# A nanobody against the single-stranded DNA-binding protein of an Actinomycetota bacterium

## The covered surface

The binder covers a patch where a short helix lies beside strands and a loop of the target, a bacterial single-stranded DNA-binding protein. Proteins of this family coat exposed single-stranded DNA while it is copied and repaired. The binder is a nanobody, a single antibody domain that makes contact mainly through three loops, CDR1, CDR2 and CDR3.

Target sequence: MADNTITLVGNLTRDPELRFTANGRAVASFGIAVGRRYQVNGEWQEQTSYFNVTAWGDLGENAAASLSKGTRIVVTGRLEQREYTTREGDKRTAIDVIADELGPSPRR

Starting nanobody sequence: QVQLQESGGGLVQAGGSLRLSCAASGNITSSDPMGWYRQAPGKEREFVAGIFLRFTSYADSVKGRFTISRDNAKNTVYLQMNSLKPEDTAVYYCAARLRGREPRYWGQGTQVTVSS

The predicted pose of the binder on its target:
């Protein structure tokens, strides 16, 4: 069975947060802003999409130690959907990016 | 090699406090993850608290009662344990890991006993 894959290039929206789970495993989280440029009637437009990124273990520790708000990175990984229920009983979904690799993006 | 030495364990009445210390030496630095685990008789070793750079994390059973901190100049990690309960009775182990590497290093443990 093939797993999904995704590659994102963008800038951190905040400094990483790092916590340890009940088993002592590290997990870091941060947001990434991904810009997209396109033309409408010859005019350049820009749209920004925001994704939550989760990095586990050593990758998460290294991300927390080395990345900060505004850092431009390449993320490779997979998407995971999760459901949750709001306080008012509404079911909602969220998409998380689970990172496999993170790297600087020298192309700017 | 990494060496970890715990201290500060002992016997304390319920509701009391203890402060554990873990002095690290060898290749471990203040930029490496460190933490505390505990093992009660007949149970598996469980995570208590961890510290890495500015980040701290706690097991649910100790949140609000225990505080982990680090003295970077002394390369020492502390566990302040307040409002102790008999279920906190265990051998407490200091643990450390070189960032980006395995395996985890362990101290020899210090006994904490909380009497009712």
């Amino acid at each position: 069975m093939a797993d999904n894959t995704i590659t994102l290039v963008g800038n951190l929206t905040r400094d990483p947060e790092l916590r340890f789970t009940a088993n002592g495993r590290a997990v870091a989280s941060f947001g990434i802003a991904v810009g997209r440029r396109y033309q409408v009637n010859g005019e350049w437009q820009e749209q920004t999409s925001y994704f939550n990124v989760t990095a586990w273990g050593d990758l998460g520790e290294n991300a927390a130690a080395s990345l900060s708000k505004g850092t431009r990175i390449v993320v490779t990984g997979r998407l995971e959907q999760r459901e949750y229920t709001t306080r008012e009983g509404d079911k909602r979904t969220a998409i998380d990016v689970i990172a496999d690799e993170l790297g600087p993006s020298p192309r700017r | 090699q990494v060496q970890l030495q715990e201290s500060g364990g002992g016997l304390v009445q319920a509701g009391g406090s203890l402060r554990l210390s873990c002095a690290a030496s060898g290749n471990i630095t203040s930029s490496d993850p460190m933490g505390w685990y505990r093992q009660a008789p007949g149970k598996e070793r469980e995570f208590v608290a961890g510290i890495f750079l500015r980040f701290t994390s706690y097991a649910d059973s100790v949140k609000g009662r225990f505080t982990i901190s680090r003295d970077n100049a002394k390369n020492t990690v502390y566990l302040q344990m307040n409002s102790l309960k008999p279920e906190d009775t265990a051998v407490y182990y200091c643990a450390a890991r070189l960032r980006g590497r395995e395996p985890r290093y362990w101290g020899q443990g210090t006994q904490v006993t909380v009497s009712s």

Residues are numbered sequentially along each chain. The target's patch has a nonpolar part (L18, F20, A22, A64, A65) and an acidic part (D58, E61), with E17 and the polar N62 nearby. In the starting model, the binder's CDR2 residues F52, L53 and F55 lay over the nonpolar part, and R97 in CDR3 faced the acids. Every structure here, and every gain, loss or null result, is a computational estimate; nothing was measured.

Each round tested one or more replacements on the incumbent, the best design so far.

## The acidic patch and the strand beside it

The first round tested R97Y in CDR3. It was far inferior to the starting design by the score, and the incumbent stayed. R97 had formed salt bridges with the target's D58 and E61, whereas Y97 had no reliably modelled position. Tyrosine carries no positive charge to offer two acids, which probably accounts for much of the predicted loss.

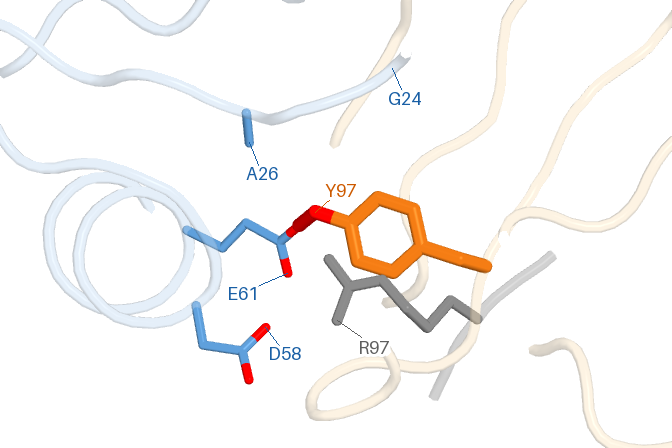
Close-up of R97Y, with the old side chain gray, the new one orange, and the target's G24, A26, D58 and E61 blue. These views use one predicted model apiece and draw its polar contacts as dashes; the text counts only contacts that most of the models share.

The next round tested S57G, at the end of CDR2. It brought a predicted gain and became the incumbent. S57 had touched the target's R19 and F20 and hydrogen-bonded to the backbone of F20; G57 kept only a faint contact with F20. The binder's F47 gained a contact with N23, while F52 lost its contact with F20. The tally of contacts does not explain the gain, though a tight fit that favors the smallest residue is possible.

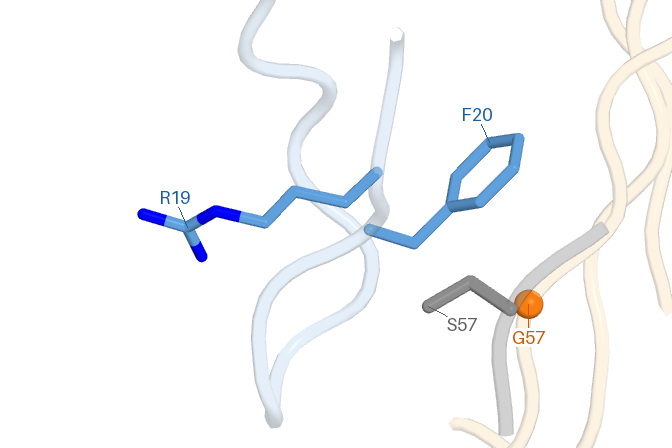
Close-up of S57G, with the target's R19 and F20.

Two CDR3 replacements followed together, R97K + G100N. The pair was superior by the score and was carried forward. In the incumbent, R97 bridged only E61; K97 paired with both D58 and E61. G100 had made slight contact with D58, and N100 hydrogen-bonded to N62. Both changes suit a polar, acidic surface, but the round could not divide the predicted gain between them.

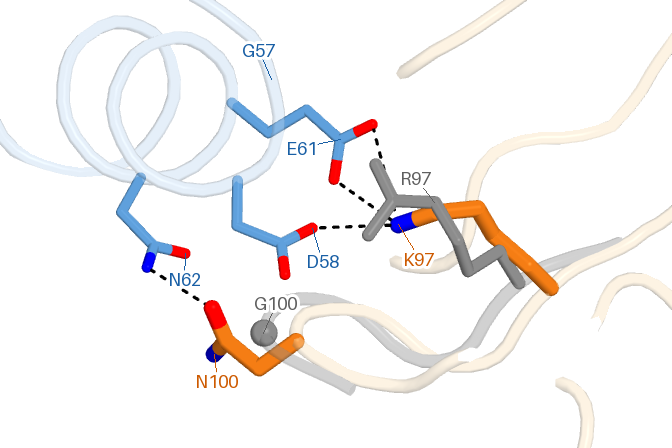
Close-up of R97K + G100N, with the target's G57, D58, E61 and N62.

## The nonpolar patch under CDR2

F52R was tested next, in the middle of CDR2. Predicted affinity decreased sharply, and the incumbent was kept. F52 had rested against the target's L18 and E61, but R52 could not be placed with confidence. An arginine might have been drawn to E61, yet it is a poor substitute for an aromatic ring beside L18, a likely reason for the loss.

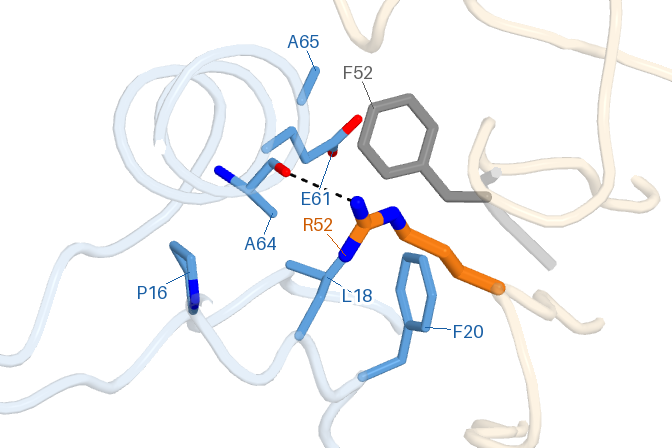
Close-up of F52R, with the target's P16, L18, F20, E61, A64 and A65.

F55A, three positions along the same loop, was expected to hurt binding badly, and the incumbent remained. F55 had covered the target's E17, L18 and A64; A55 reached only L18. F47 gained a backbone-to-backbone hydrogen bond with A22 and F52 a contact with A65, but R99 lost its hydrogen bond to N62. The small side chain probably left too little nonpolar contact.

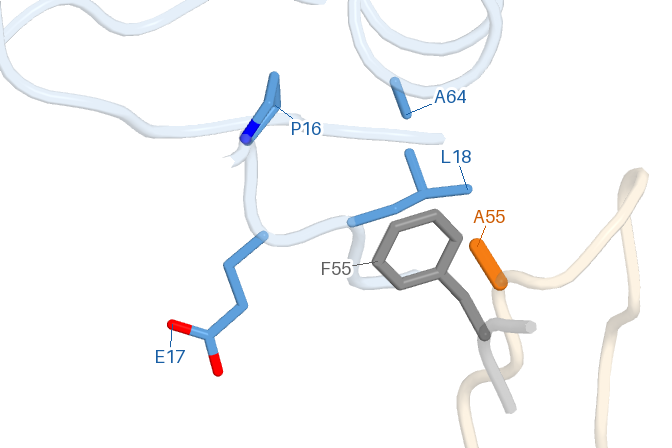
Close-up of F55A, with the target's P16, E17, L18 and A64.

The following round joined CDR2 and CDR3 with L53F + R99N. The double variant was far inferior by the score and was set aside. L53 had sat against the target's A65, while R99 had touched E61 and hydrogen-bonded to N62. Neither new side chain had a dependable modelled position. The bulk of phenylalanine and the lost charge of arginine are both possible causes, and this round could not separate them.

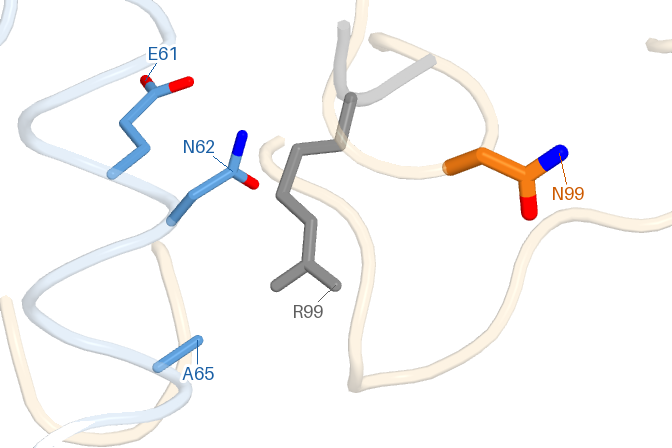
Close-up of R99N, from the round that also carried L53F, with the target's E61, N62 and A65.

G57I returned to the end of CDR2, where the incumbent had glycine. It gave a large predicted loss and was not kept. G57 had only brushed the target's F20, and I57 had no confident placement. Isoleucine is nonpolar, as is F20, so polarity is an unlikely culprit; its added bulk is the simpler inference.

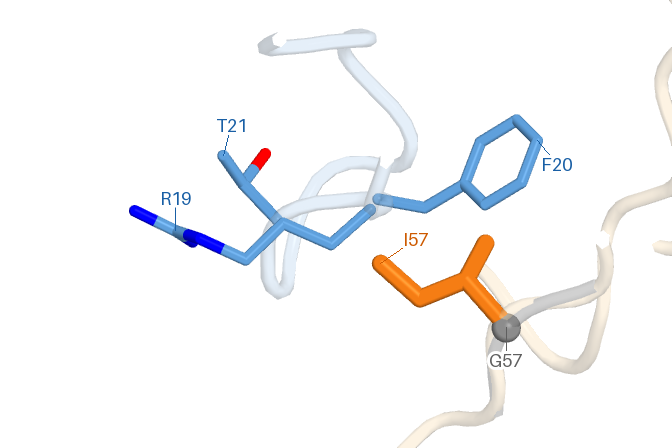
Close-up of G57I, laid onto the earlier design's pose, with the target's R19, F20 and T21.

## Between CDR2 and CDR3

F55Y + N100G changed both loops. By the score the pair was level with the incumbent, which stayed in place. Y55 kept F55's contacts with the target's E17, L18 and A64 and added a hydrogen bond to the backbone of P16. At position 100, the side chain's hydrogen bond to N62 gave way to one from the glycine's backbone to E61. K97 and R99 gained contacts with E61 and A65, respectively, but the binder's E102 came close to D58, which has the same charge. These gains and costs may have roughly cancelled.

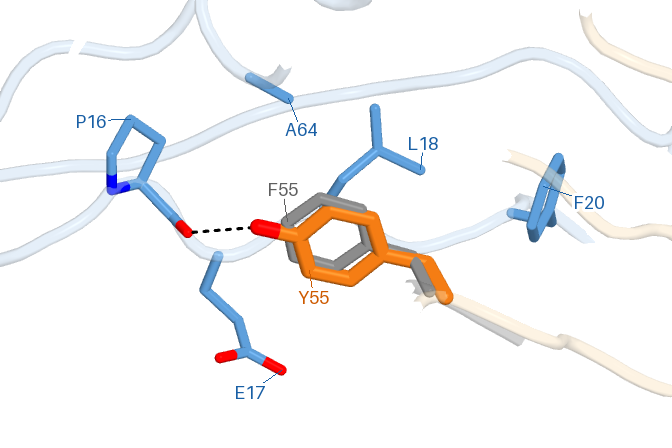
Close-up of F55Y, from the round that also carried N100G, with the target's P16, E17, L18, F20 and A64.

F52H put a smaller, more polar ring in the middle of CDR2. Predicted affinity fell steeply, so the incumbent stood. The contacts F52 had made with the target's L18 and E61 could not be confirmed for H52, whose position was uncertain. Histidine is aromatic too, which suggests that a ring alone was not enough and that phenylalanine's nonpolar character mattered.

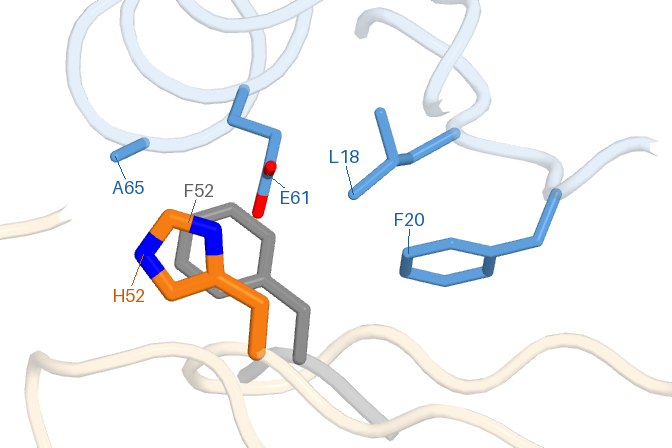
Close-up of F52H, with the target's L18, F20, E61 and A65.

F55N + G57I altered two CDR2 positions at once. A large predicted loss followed, and neither replacement was retained. F55 had covered the target's E17, L18 and A64, and G57 had grazed F20; neither N55 nor I57 was placed reliably. G57I had already scored far worse alone, so this round says little about N55 by itself, although a polar asparagine is an unlikely match for L18 and A64.

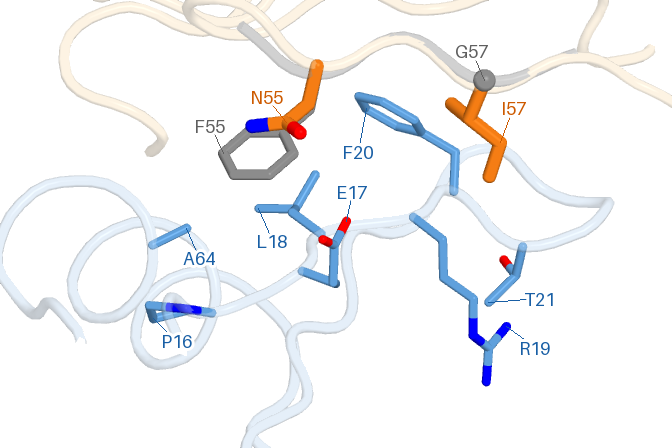
Close-up of F55N + G57I, laid onto the earlier design's pose, with the target's P16, E17, L18, R19, F20, T21 and A64.

F55Y was then tested without a change at position 100. Alone it was far inferior by the score, and the incumbent held. Y55 again kept the contacts with the target's E17, L18 and A64 and gained the hydrogen bond to the backbone of P16. The contacts therefore do not explain the loss. Since the same tyrosine had broken even alongside G100, its predicted effect appears to depend on CDR3.

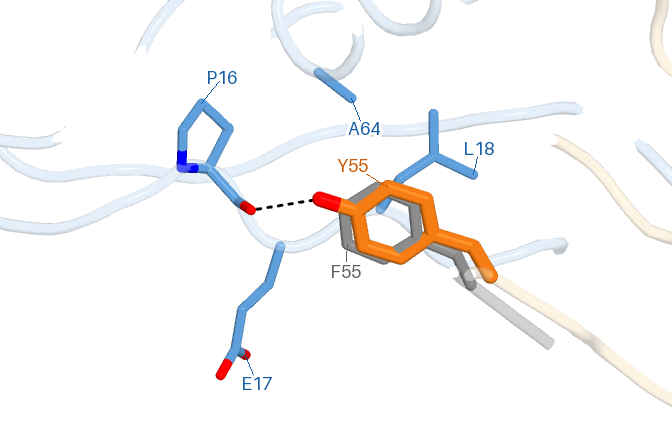
Close-up of F55Y alone, with the target's P16, E17, L18 and A64.

## The rim of CDR2

R54K exchanged one positively charged residue for another. It was neutral by the score, and the incumbent was unchanged. R54 had hydrogen-bonded to the backbone of the target's P16, whereas K54 made no lasting contact. That hydrogen bond therefore seems to have counted for little in the prediction, perhaps because the positive charge was kept.

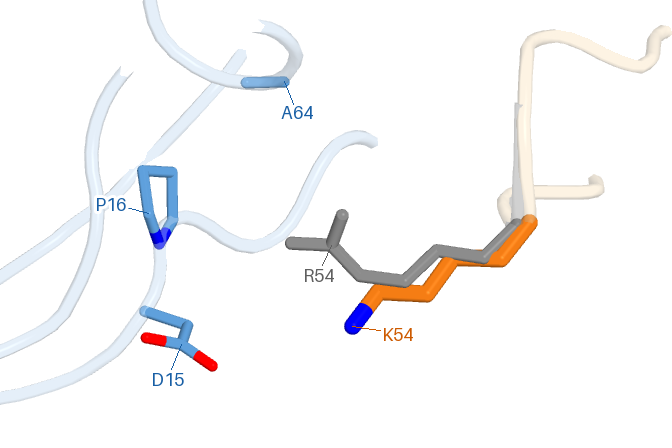
Close-up of R54K, with the target's D15, P16 and A64.

L53S tested a small polar residue next door. It was expected to hurt severely and was dropped. L53 had lain against the target's A65, but S53 held no stable contact. F52 picked up a contact with A65, while R99 lost its hydrogen bond to N62. Serine is a weak nonpolar partner for alanine, which probably contributed to the predicted loss.

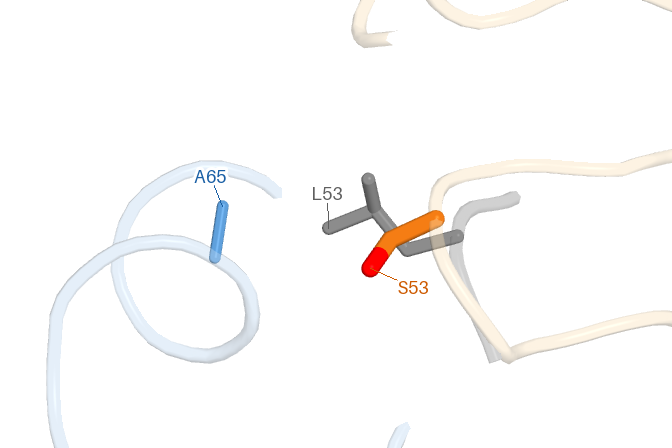
Close-up of L53S, with the target's A65.

G50R + F55Y placed a long, charged side chain at the start of CDR2 together with the tyrosine. The result was a large predicted loss, and the incumbent stayed. R50 gained contact with the target's F20, a hydrogen bond to the backbone of G24 and a salt bridge with E61. The whole binder shifted, however: K97 lost its salt bridges with D58 and E61, and F47 lost F20. Y55 now touched L18, F20 and A64. F52 gained A65, R99 gained D58, and the backbone of N100 hydrogen-bonded to D58. The new charge pair may simply have replaced the old ones. F55Y had already scored far worse alone, so the share due to G50R is unknown.

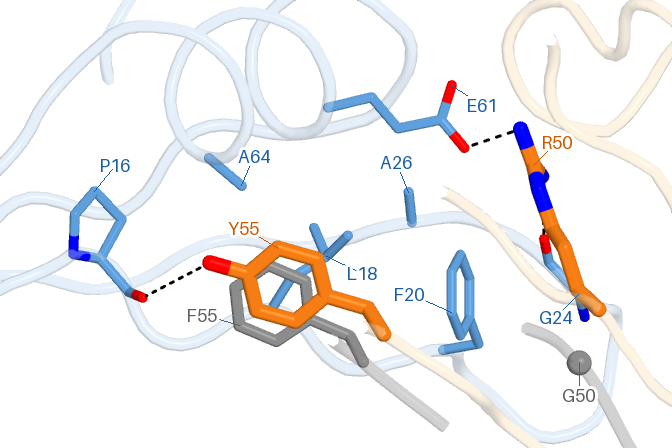
Close-up of G50R + F55Y, with the target's P16, L18, F20, G24, A26, E61 and A64.

R54W put a large aromatic ring at the rim. It was inferior by the score, though less drastically than many variants, and was not adopted. W54 lost the hydrogen bond to the backbone of the target's P16 and only skimmed A64, while the binder's E102 again neared D58. Lysine had lost the same hydrogen bond without a predicted penalty, so the missing positive charge or the added bulk is a likelier cause.

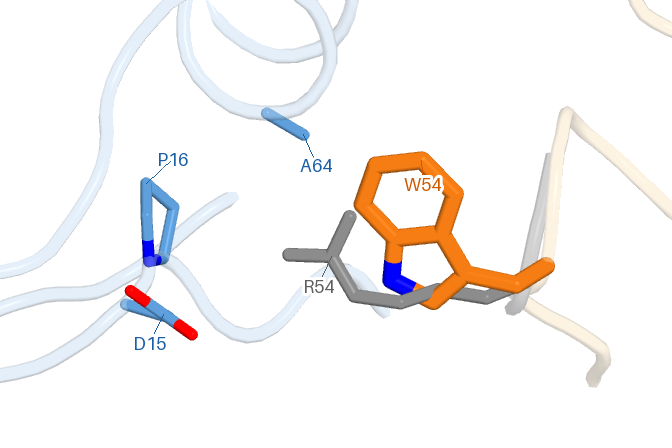
Close-up of R54W, with the target's D15, P16 and A64.

G57Y + R101N paired the end of CDR2 with a CDR3 position. Predicted affinity decreased greatly, and the incumbent remained. G57 had brushed the target's F20 and R101 had brushed D58; neither replacement had a trustworthy position. Y57 would be bulky, as I57 was, which may explain part of the loss, but the effect of N101 was not isolated.

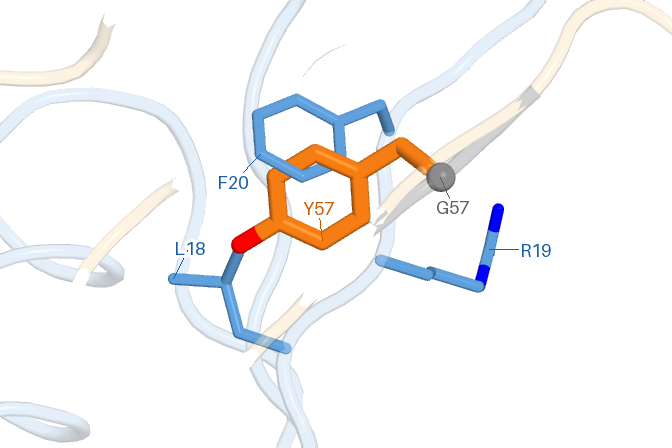
Close-up of G57Y, from the round that also carried R101N, laid onto the earlier design's pose, with the target's L18, R19 and F20.

## CDR1 beside the acids

P33N changed CDR1. It gave a predicted gain and became the incumbent. P33 had rested against the target's E61, and N33 formed a hydrogen bond with it instead, at the cost of F55's contact with A64. Proline's side chain cannot hydrogen-bond, while asparagine's can, and that probably suits a charged neighbor better.

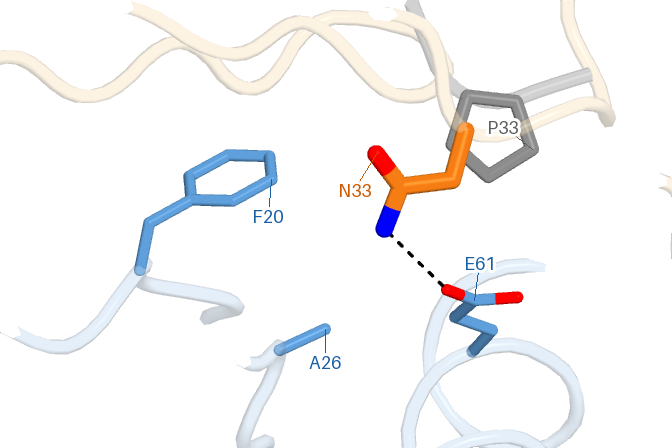
Close-up of P33N, with the target's F20, A26 and E61.

F52T + R54H returned to CDR2. The pair was far inferior by the score, and the incumbent was kept. F52 had rested against the target's L18 and E61, and R54 had made faint contact with D15 and P16; neither T52 nor H54 was confidently placed. Losing the large nonpolar ring at position 52 is a likely contributor, but the round did not separate the two replacements.

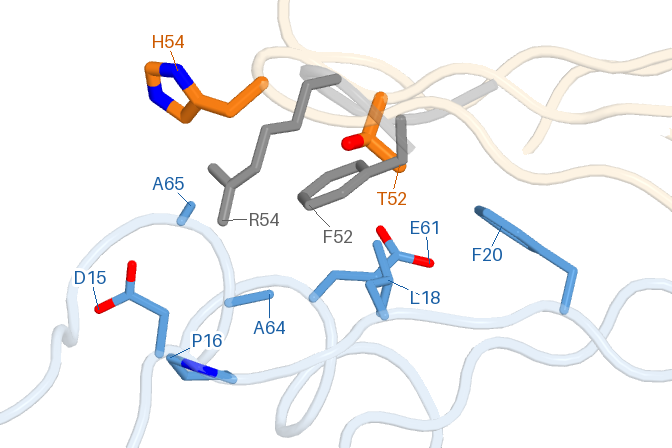
Close-up of F52T + R54H, with the target's D15, P16, L18, F20, E61, A64 and A65.

## The resulting interface

The best design carried P33N, S57G, R97K and G100N. By the score it was far superior to the starting nanobody, with moderate confidence in its modelled interface.

Final nanobody sequence: QVQLQESGGGLVQAGGSLRLSCAASGNITSSDNMGWYRQAPGKEREFVAGIFLRFTGYADSVKGRFTISRDNAKNTVYLQMNSLKPEDTAVYYCAAKLRNREPRYWGQGTQVTVSS

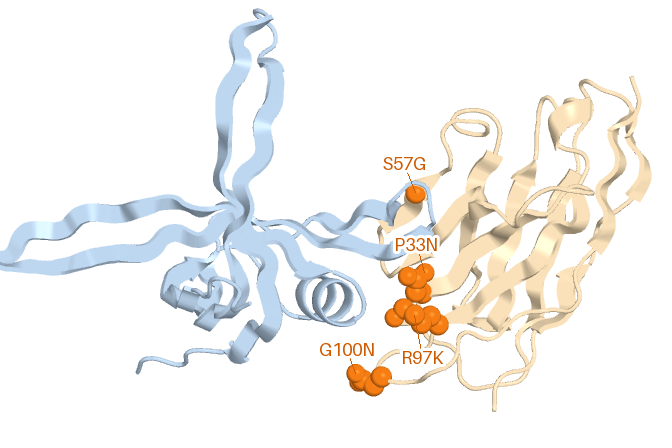
The whole final complex, with the target pale blue, the binder pale orange, and the side chains that differ from the start shown as orange spheres.

## What this target wants from a binder

The predictions favor a nonpolar CDR2 set against a polar, positively charged CDR3. At binder position 52, they favor phenylalanine against L18 and E61: arginine and histidine each scored far worse, as did threonine in a paired change. At 55, phenylalanine is favored over alanine. Tyrosine was costly alone but neutral beside G100, so that position should be judged together with CDR3. At 53, leucine against A65 is favored over serine; phenylalanine there was tested only alongside R99N.

For D58 and E61, the predictions favor a positive charge at 97. Lysine was part of an improved pair, and tyrosine in place of arginine scored far worse. N100 came with that lysine, so its own value is unproven, and its hydrogen bond to N62 is absent from the final model, where R99 makes one instead. At 33, asparagine beside E61 is favored over proline.

At 57, the predictions favor glycine over serine, and bulk is best avoided: isoleucine scored far worse alone, and tyrosine did so in a pair. Position 54 is more forgiving, with arginine and lysine level but tryptophan worse. Finally, a new contact is no guarantee of a better score. R50 gained a salt bridge in a variant that lost those of K97, and Y55 gained a hydrogen bond in one that scored far worse.